# Fitting a minibinder around a target tryptophan

A tryptophan on a loop of the target, a competence protein from Bacillaceae, offers a broad aromatic surface amid many charged side chains. A 64-residue minibinder lays its beta sheet against this ring and reaches further across the site with its loops.

Target sequence: MSRILPHYEINERTMALLPSNNISYETIAMETDQTLYIEKTPFEIIKRGCLDNFCSFEGRRESIKYLTGFSRKVPIPISIYRNIFAFPTRALKDWKCGWIFYNHVESIVEDVSRYHQTLVIFKNGNQIKMDVTILELLKQLERTSLIKSLSSGALRS

Starting binder: MKIRLVEEDPKHAHLKVEDGEDVFYILIYRRSGQAFIFKQSPYDSEDAEEIAVLPLEEFERLIQ

Here is the predicted structure of the unmutated complex.
Amino acid sequence: MSRILPHYEINERTMALLPSNNISYETIAMETDQTLYIEKTPFEIIKRGCLDNFCSFEGRRESIKYLTGFSRKVPIPISIYRNIFAFPTRALKDWKCGWIFYNHVESIVEDVSRYHQTLVIFKNGNQIKMDVTILELLKQLERTSLIKSLSSGALRS
Amino acid sequence: MKIRLVEEDPKHAHLKVEDGEDVFYILIYRRSGQAFIFKQSPYDSEDAEEIAVLPLEEFERLIQ
Repeated sequence: MSRILPHYEINERTMALLPSNNISYETIAMETDQTLYIEKTPFEIIKRGCLDNFCSFEGRRESIKYLTGFSRKVPIPISIYRNIFAFPTRALKDWKCGWIFYNHVESIVEDVSRYHQTLVIFKNGNQIKMDVTILELLKQLERTSLIKSLSSGALRS
Repeated sequence: MKIRLVEEDPKHAHLKVEDGEDVFYILIYRRSGQAFIFKQSPYDSEDAEEIAVLPLEEFERLIQ
């Protein structure tokens, strides 16, 4: 049996937090060099990651909504100084919602050989299949890019 | 108060609760026995905020 961890700390190696249908765990945590299986849900992991980085999820979400006008599937700067930005793939109330970490993403493409499956390709060459449209994921990537730009102060001054 | 099952699978149940003008979504994780409660925004039906996490037993008492 693969090791199953009770919880997970988001870090600079975190590429994705994916929901799982496995009876024994709720989250597949993909890191640059390993895959971990976690009892906590993806959203629980995100909320703790926010608190570990000095502000609640809801506080960050409210700030981003104020600054950008985004109101659905709001991307979250978990730690600006650690360069950790994540975006949800679906609505938060959906257990199929996963989280993708912006700075590890190389590209998002459509795999025509597999019924036009959307693929997220990471900078290390790993990839994941997503049950959401390529247009929705590209939108999330663009929205996260804007948030990262705003966090540098380039647009606010 | 109206309660409707939106979707479920072996690990999860997703409920919609309408109580007057308020709309809530309840995401139940069967493995942990928890109910995650989201309140729908009055301004956007696709926007919801998590307002509570309860043991399933507590949630079941609230909806009786």

All structures and outcomes here are computed, and none has been measured. Each step changes binder residues in the baseline, the best design so far. Residues belong to the binder unless identified as the target's.

## The binder's loops and sheet

Lys11 hydrogen-bonds to the backbone of target Ser20, Asn22 and Tyr25 and forms a salt bridge with target Glu26. Leu27 rests on target Trp95, Gln34 grazes target Glu44, and Phe38 meets target Phe43, Leu92 and Lys93. What follows from changing Lys11 to Glu, Leu27 to His, Gln34 to Tyr and Phe38 to His?

Prediction: The binder is far less likely to bind, by the model, and cannot be placed reliably. An acid facing target Glu26 and a more polar sheet are both plausible causes.

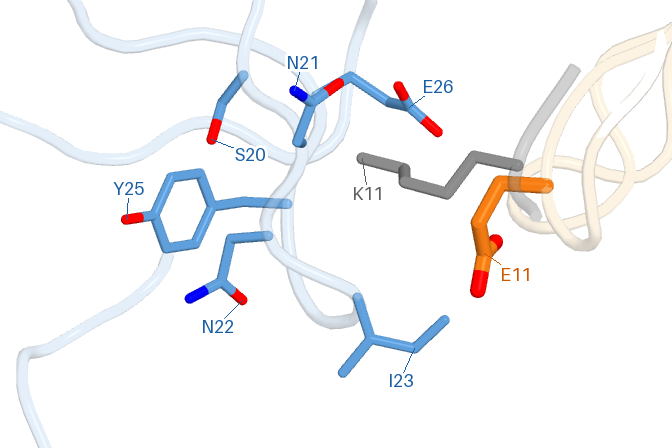
Lys11 to Glu, overlaid on the earlier pose, with the old side chain gray, the new one orange, and target residues including Ser20, Asn22, Tyr25 and Glu26 blue. Here and below, any dashes link polar atoms that lie close in one sampled model; the text goes by what most predictions agree on, which may be fewer bonds.

Asp9 touches target Trp95, and Arg31 hydrogen-bonds to the backbone of target Ser24. Salt bridges join Arg31 to target Glu39, Glu46 to target Arg72, and Asp47 to target Arg61 and Lys65. How do Asp9 to Tyr, Arg31 to Lys, Glu46 to Asp and Asp47 to Leu fare?

Prediction: This is a large predicted loss, with no dependable pose. Leucine cannot form salt bridges, which may contribute, but no change is isolated.

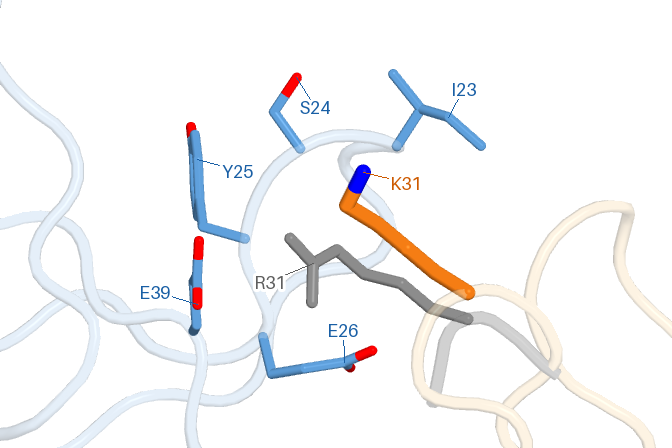
Arg31 to Lys near target Ser24 and Glu39.

With Asp9 and Arg31 back beside their partners, Ala13 skims target Trp95 and Glu49 sits close to the like charge of target Glu58. What about Asp9 to Ile, Ala13 to Met, Arg31 to Met and Glu49 to Leu?

Prediction: The calculation strongly disfavors the set and leaves its placement uncertain. Any relief of repulsion may be outweighed by putting hydrophobic groups against a polar surface.

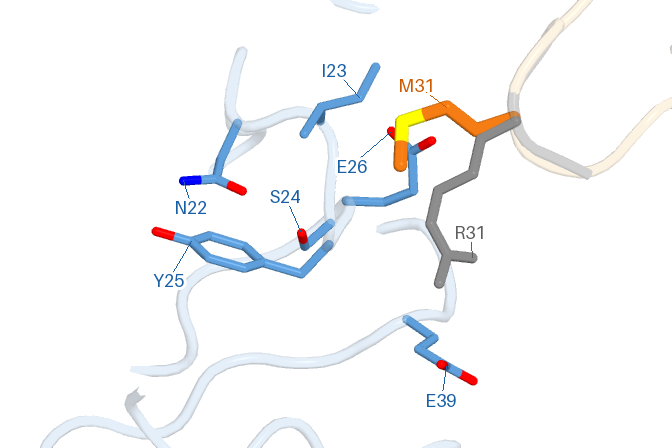
Arg31 to Met, overlaid on the earlier pose, near target Ser24 and Glu39.

## The strands facing the target's tryptophan

His12 hydrogen-bonds to target Trp95 and His14 to the backbone of target Lys93, with both touching the tryptophan. Tyr25 leans on target Lys93, and Val53 just reaches target Lys47. What comes of His12 to Ile, His14 to Gln, Tyr25 to Gln and Val53 to Gln?

Prediction: The modelled interface deteriorates. Gln53 gains hydrogen bonds to target Glu44 and Lys47, but target Trp95 loses its bond to position 12 and its packing with positions 9, 14 and 29. Looser enclosure of the ring may be the cost, despite its new bond to Glu7.

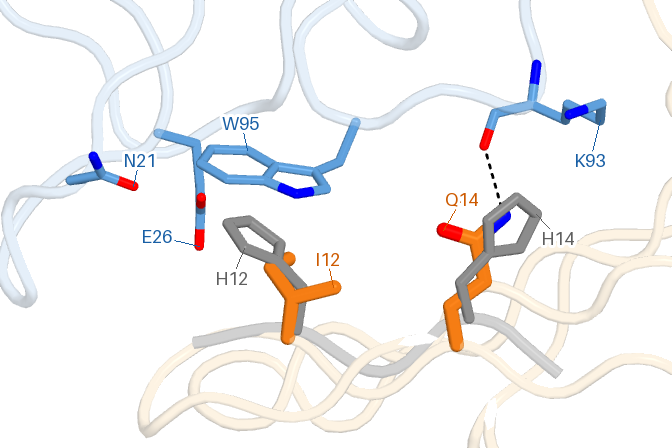
His12 to Ile and His14 to Gln beside target Lys93 and Trp95.

Tyr29 lies against target Glu26, Thr41 and Trp95, and Phe36 against target Glu44. Ser45 has no lasting contact, while Val53 grazes target Lys47. How does the model treat Tyr29 to Phe, Phe36 to Glu, Ser45 to Glu and Val53 to Lys?

Prediction: The modelled interaction gets weaker. The binder shifts, none of the new side chains engages firmly, and Leu27 leaves target Trp95. Repulsion between Glu36 and target Glu44 could be involved.

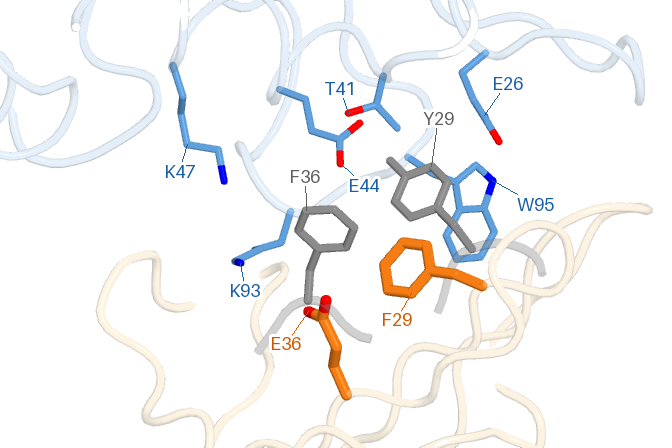
Tyr29 to Phe and Phe36 to Glu, with target Glu26, Thr41, Glu44 and Trp95.

The starting design is still the baseline, with His14 touching target Lys93 and Trp95. What does His14 to Lys do alone?

Prediction: It brings a predicted gain and joins the baseline. Lys14 keeps the hydrogen bond to the backbone of target Lys93 and the contact with target Trp95. Target Lys93 also gains packing from Leu27 and a hydrogen bond from the Ser45 backbone, suggesting that a flexible side chain lets neighbours settle closer.

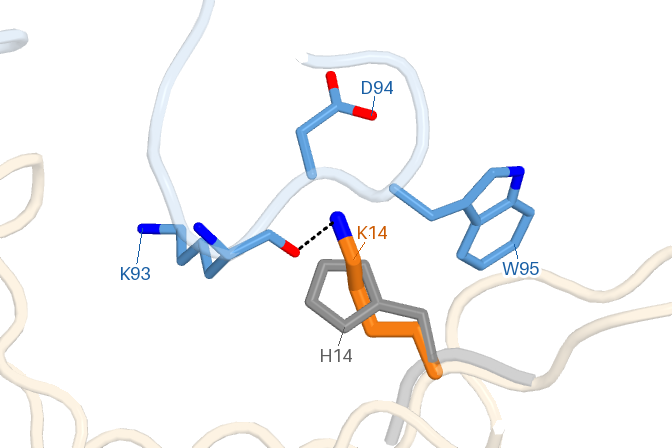
His14 to Lys beside target Lys93, Asp94 and Trp95.

Tyr29 contacts target Glu26, Thr41 and Trp95, while Asp47 pairs with target Arg61 and Lys65. The Ala48 backbone hydrogen-bonds to that arginine, and Ile26 has no regular partner. Where do Ile26 to Val, Tyr29 to Gln, Asp47 to Glu and Ala48 to Ser lead?

Prediction: The modelled interface improves, and all four changes carry forward. Gln29 and His12 now hydrogen-bond to target Glu26, and the Ala13 backbone to target Trp95, although Glu7 and Asp9 lose contacts. Glu47 keeps the salt bridges and reaches target Ser71. The added hydrogen bonds may explain the gain, but credit belongs to the set.

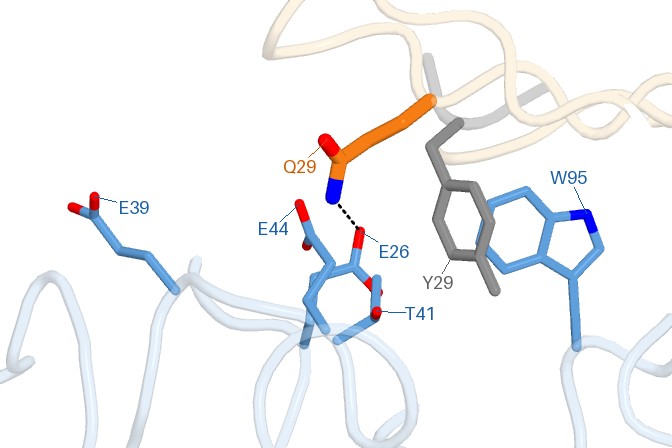
Tyr29 to Gln among target Glu26, Thr41 and Trp95.

## The first strand and the acidic loop

Arg4, on the first strand, makes no sustained contact with the target. Does Arg4 to Thr matter?

Prediction: The modelled interface is about unchanged, and the baseline keeps Arg4. Threonine finds no partner either, which probably explains the indifference.

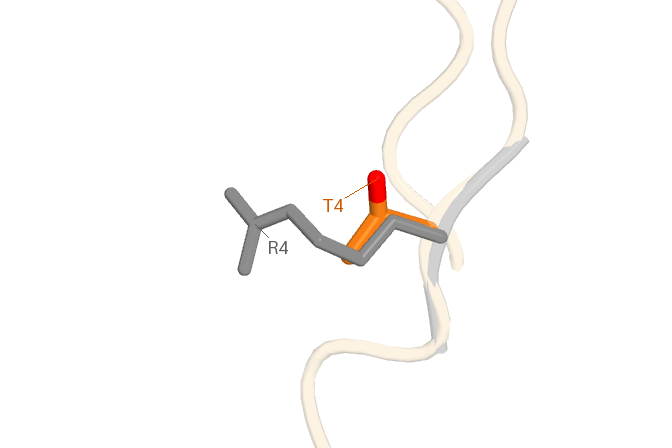
Arg4 to Thr, with no target residue close enough to draw.

Glu46, in a loop, lies along target Arg72 and forms a salt bridge with it. What is the effect of Glu46 to Trp?

Prediction: The predicted loss is large. Tryptophan still touches the arginine, but the salt bridge disappears, as does the Ala13 backbone bond to target Trp95. Contact alone apparently cannot replace charge pairing here.

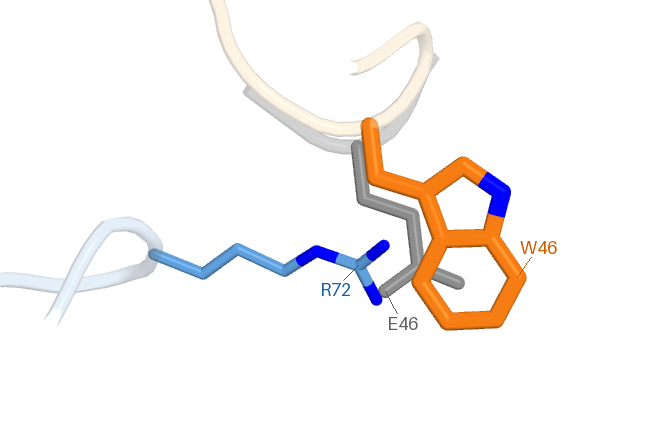
Glu46 to Trp beside target Arg72.

## The second strand and its surroundings

Lys11 engages target Glu26 and the loop preceding it, and the Ala13 backbone bonds to target Trp95. Leu27 touches target Lys93 and Trp95, while Glu50 meets target Phe43 and pairs with target Lys47. What happens with Lys11 to Arg, Ala13 to Trp, Leu27 to Ile and Glu50 to Asp?

Prediction: By the model, binding becomes much less likely, and no trustworthy pose emerges. Charges are preserved, so altered reach, branching or bulk may be responsible.

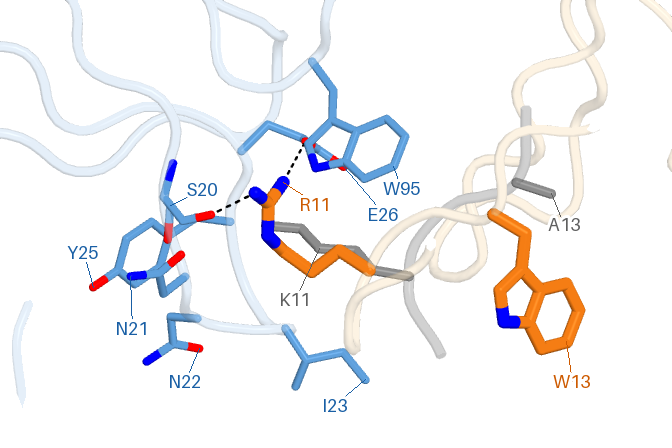
Lys11 to Arg and Ala13 to Trp, with target Asn22, Glu26 and Trp95.

His12 hydrogen-bonds to target Glu26 and Lys14 to the backbone of target Lys93. Ile28 brushes target Trp95, and Arg31 pairs with target Glu39. How do His12 to Trp, Lys14 to Asn, Ile28 to Leu and Arg31 to Asn compare?

Prediction: The calculation disfavors them. Trp12 and Asn14 both touch target Trp95, and Glu7 and Asp9 regain contacts, but the replaced residues' hydrogen bonds and salt bridge vanish. The new packing seems insufficient compensation.

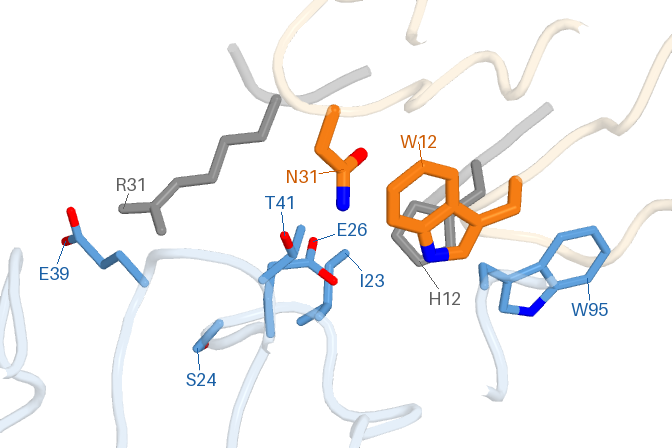
His12 to Trp and Arg31 to Asn, with target Glu26, Glu39, Thr41 and Trp95.

Lys11 and His12 both engage target Glu26, Phe36 rests against target Glu44 and Trp95, and Glu46 pairs with target Arg72. What results from Lys11 to Asp, His12 to Gly, Phe36 to Lys and Glu46 to Ser?

Prediction: The modelled interface deteriorates sharply. The binder adopts a different pose in which none of these positions holds a contact, probably because several anchors go at once.

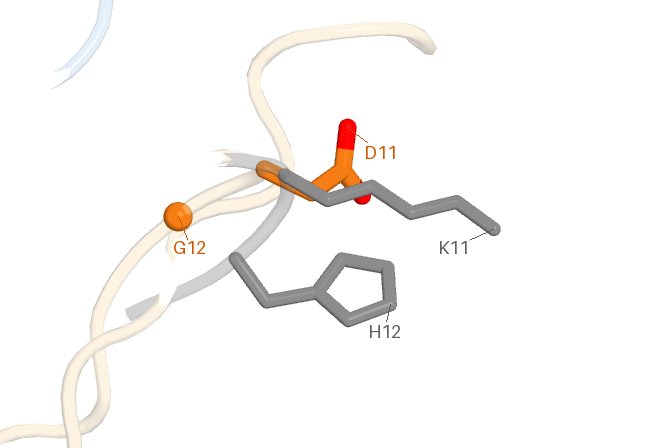
Lys11 to Asp and His12 to Gly, with the old binder overlaid on the new pose and no target residue close enough to draw.

His12 bonds to target Glu26 and Lys14 to target Lys93. Leu27 spans target Lys93 and Trp95, and Glu50 pairs with target Lys47. What do His12 to Lys, Lys14 to Ala, Leu27 to Val and Glu50 to Lys bring?

Prediction: They bring a large predicted loss, without a reliable pose. Lys50 would face the like charge of target Lys47, and the smaller residues at 14 and 27 may add to the damage.

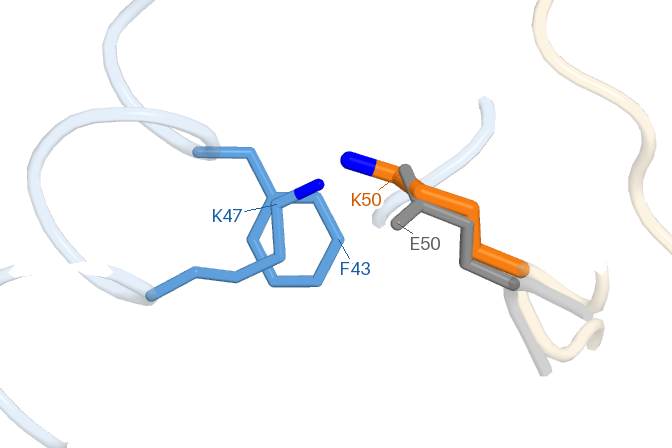
Glu50 to Lys, overlaid on the earlier pose, beside target Phe43 and Lys47.

## The middle strand and the flanking contacts

Val6 has no persistent partner, whereas Arg31 forms a salt bridge with target Glu39. How does the design respond to Val6 to Leu and Arg31 to Lys?

Prediction: It is more likely to bind, by the model, and both changes enter the baseline. Leu6 stays out of contact and Lys31 only skims target Ser24 and Glu39, so the contacts do not explain the gain. Lys31 appeared earlier in a disfavored set, a reminder that a group's result need not apply to each member.

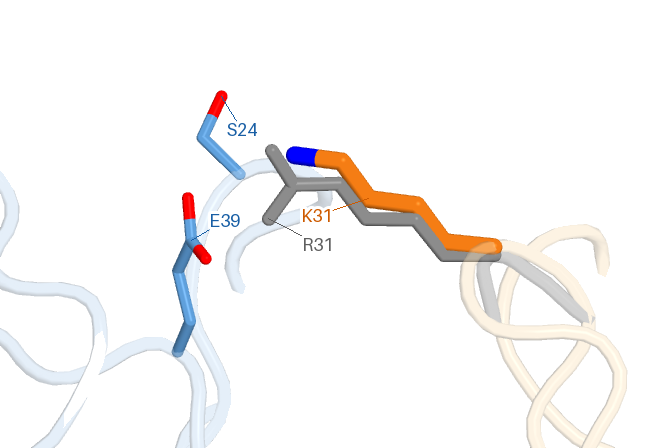
Arg31 to Lys beside target Ser24 and Glu39.

Leu27, on the middle strand, nestles against target Lys93 and Trp95. What does Leu27 to Ala do?

Prediction: The modelled interaction gets much weaker. Alanine still touches the tryptophan but no longer reaches the lysine, suggesting that leucine's length fills an important space.

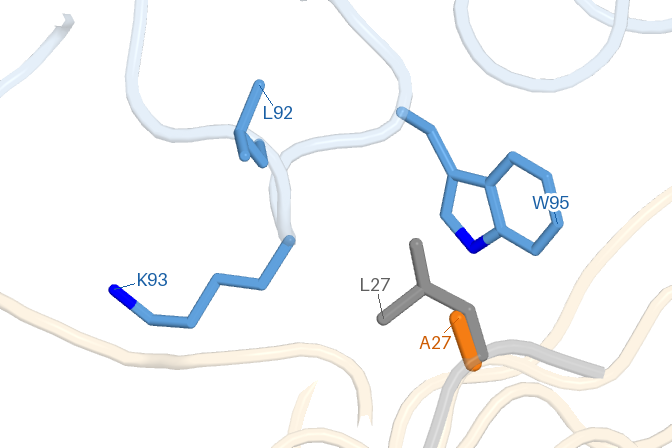
Leu27 to Ala, with target Leu92, Lys93 and Trp95.

Ile28 lightly touches target Trp95, and Glu47 pairs with target Arg61 and Lys65. What follows from Ile28 to Val and Glu47 to Ile?

Prediction: The pair is disfavored by the calculation. Val28 keeps the faint contact, while Ile47 lies against target Ser71 and Arg72 without salt bridges. The missing charge is the likelier cause.

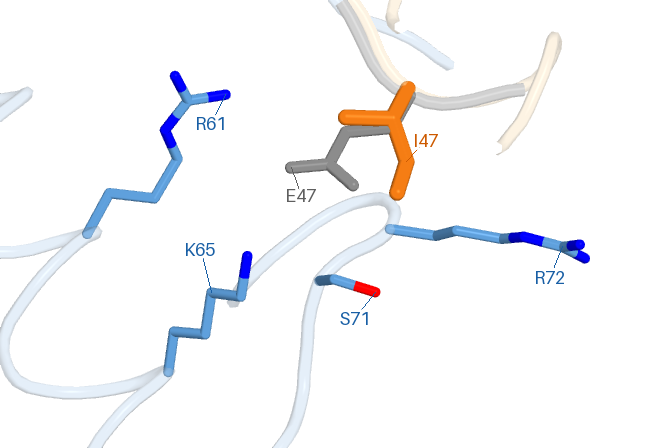
Glu47 to Ile among target Arg61, Lys65, Ser71 and Arg72.

In the baseline, Ile28 remains at the fringe of target Trp95. How does Ile28 to Tyr fare?

Prediction: The model sees little difference, so Ile28 stays. Tyrosine also only grazes the ring, suggesting that this side chain contributes little to the interface.

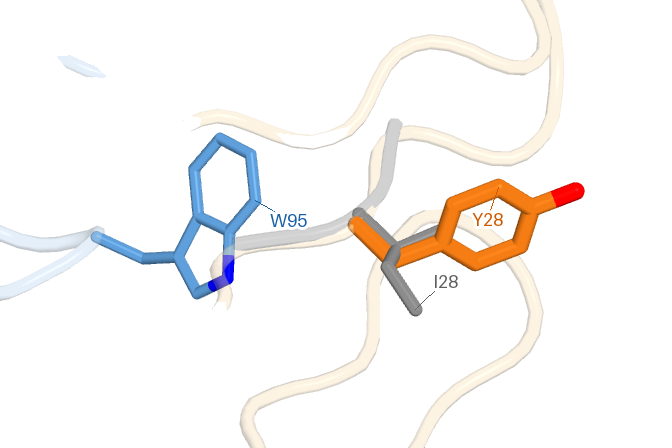
Ile28 to Tyr near target Trp95.

## The whole interface

The best design carries Val6 to Leu, His14 to Lys, Ile26 to Val, Tyr29 to Gln, Arg31 to Lys, Asp47 to Glu and Ala48 to Ser. Its interface is confidently predicted, and by the model it is far more likely to bind than the start.

Final binder: MKIRLLEEDPKHAKLKVEDGEDVFYVLIQRKSGQAFIFKQSPYDSEESEEIAVLPLEEFERLIQ

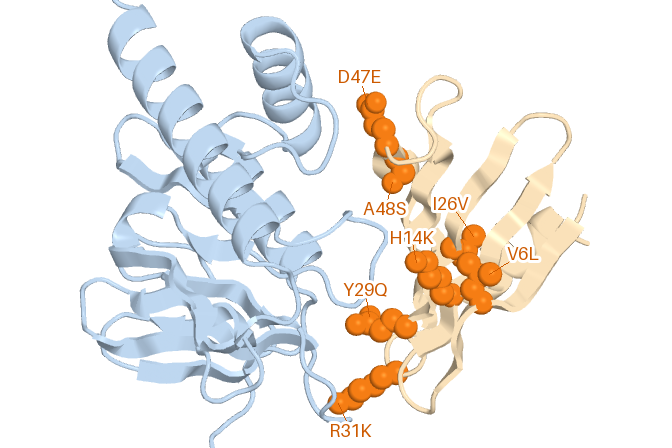
The final complex, with the target pale blue, the binder pale orange and side chains that differ from the start as orange spheres.

The predictions favor a well-filled centre around target Lys93 and Trp95, with leucine over alanine at binder position 27 and lysine over histidine at 14. Aromatic Tyr25, Phe36 and Phe38 complete that surface. Beside it, Lys11, His12 and Gln29 supply polar partners for target Glu26, although these and the aromatics were changed only in groups.

Facing the target's basic residues, the predictions favor acids: Glu46 for target Arg72 most clearly, then Glu47 for target Arg61 and Lys65, and Glu50 for target Lys47. Positions 4 and 28 appear tolerant, and the salt bridge at 31 seems dispensable. The calculations argue against shrinking Leu27 or trading those acids for hydrophobic groups and, on evidence from combined changes, against reversing the charge at 11 or 50.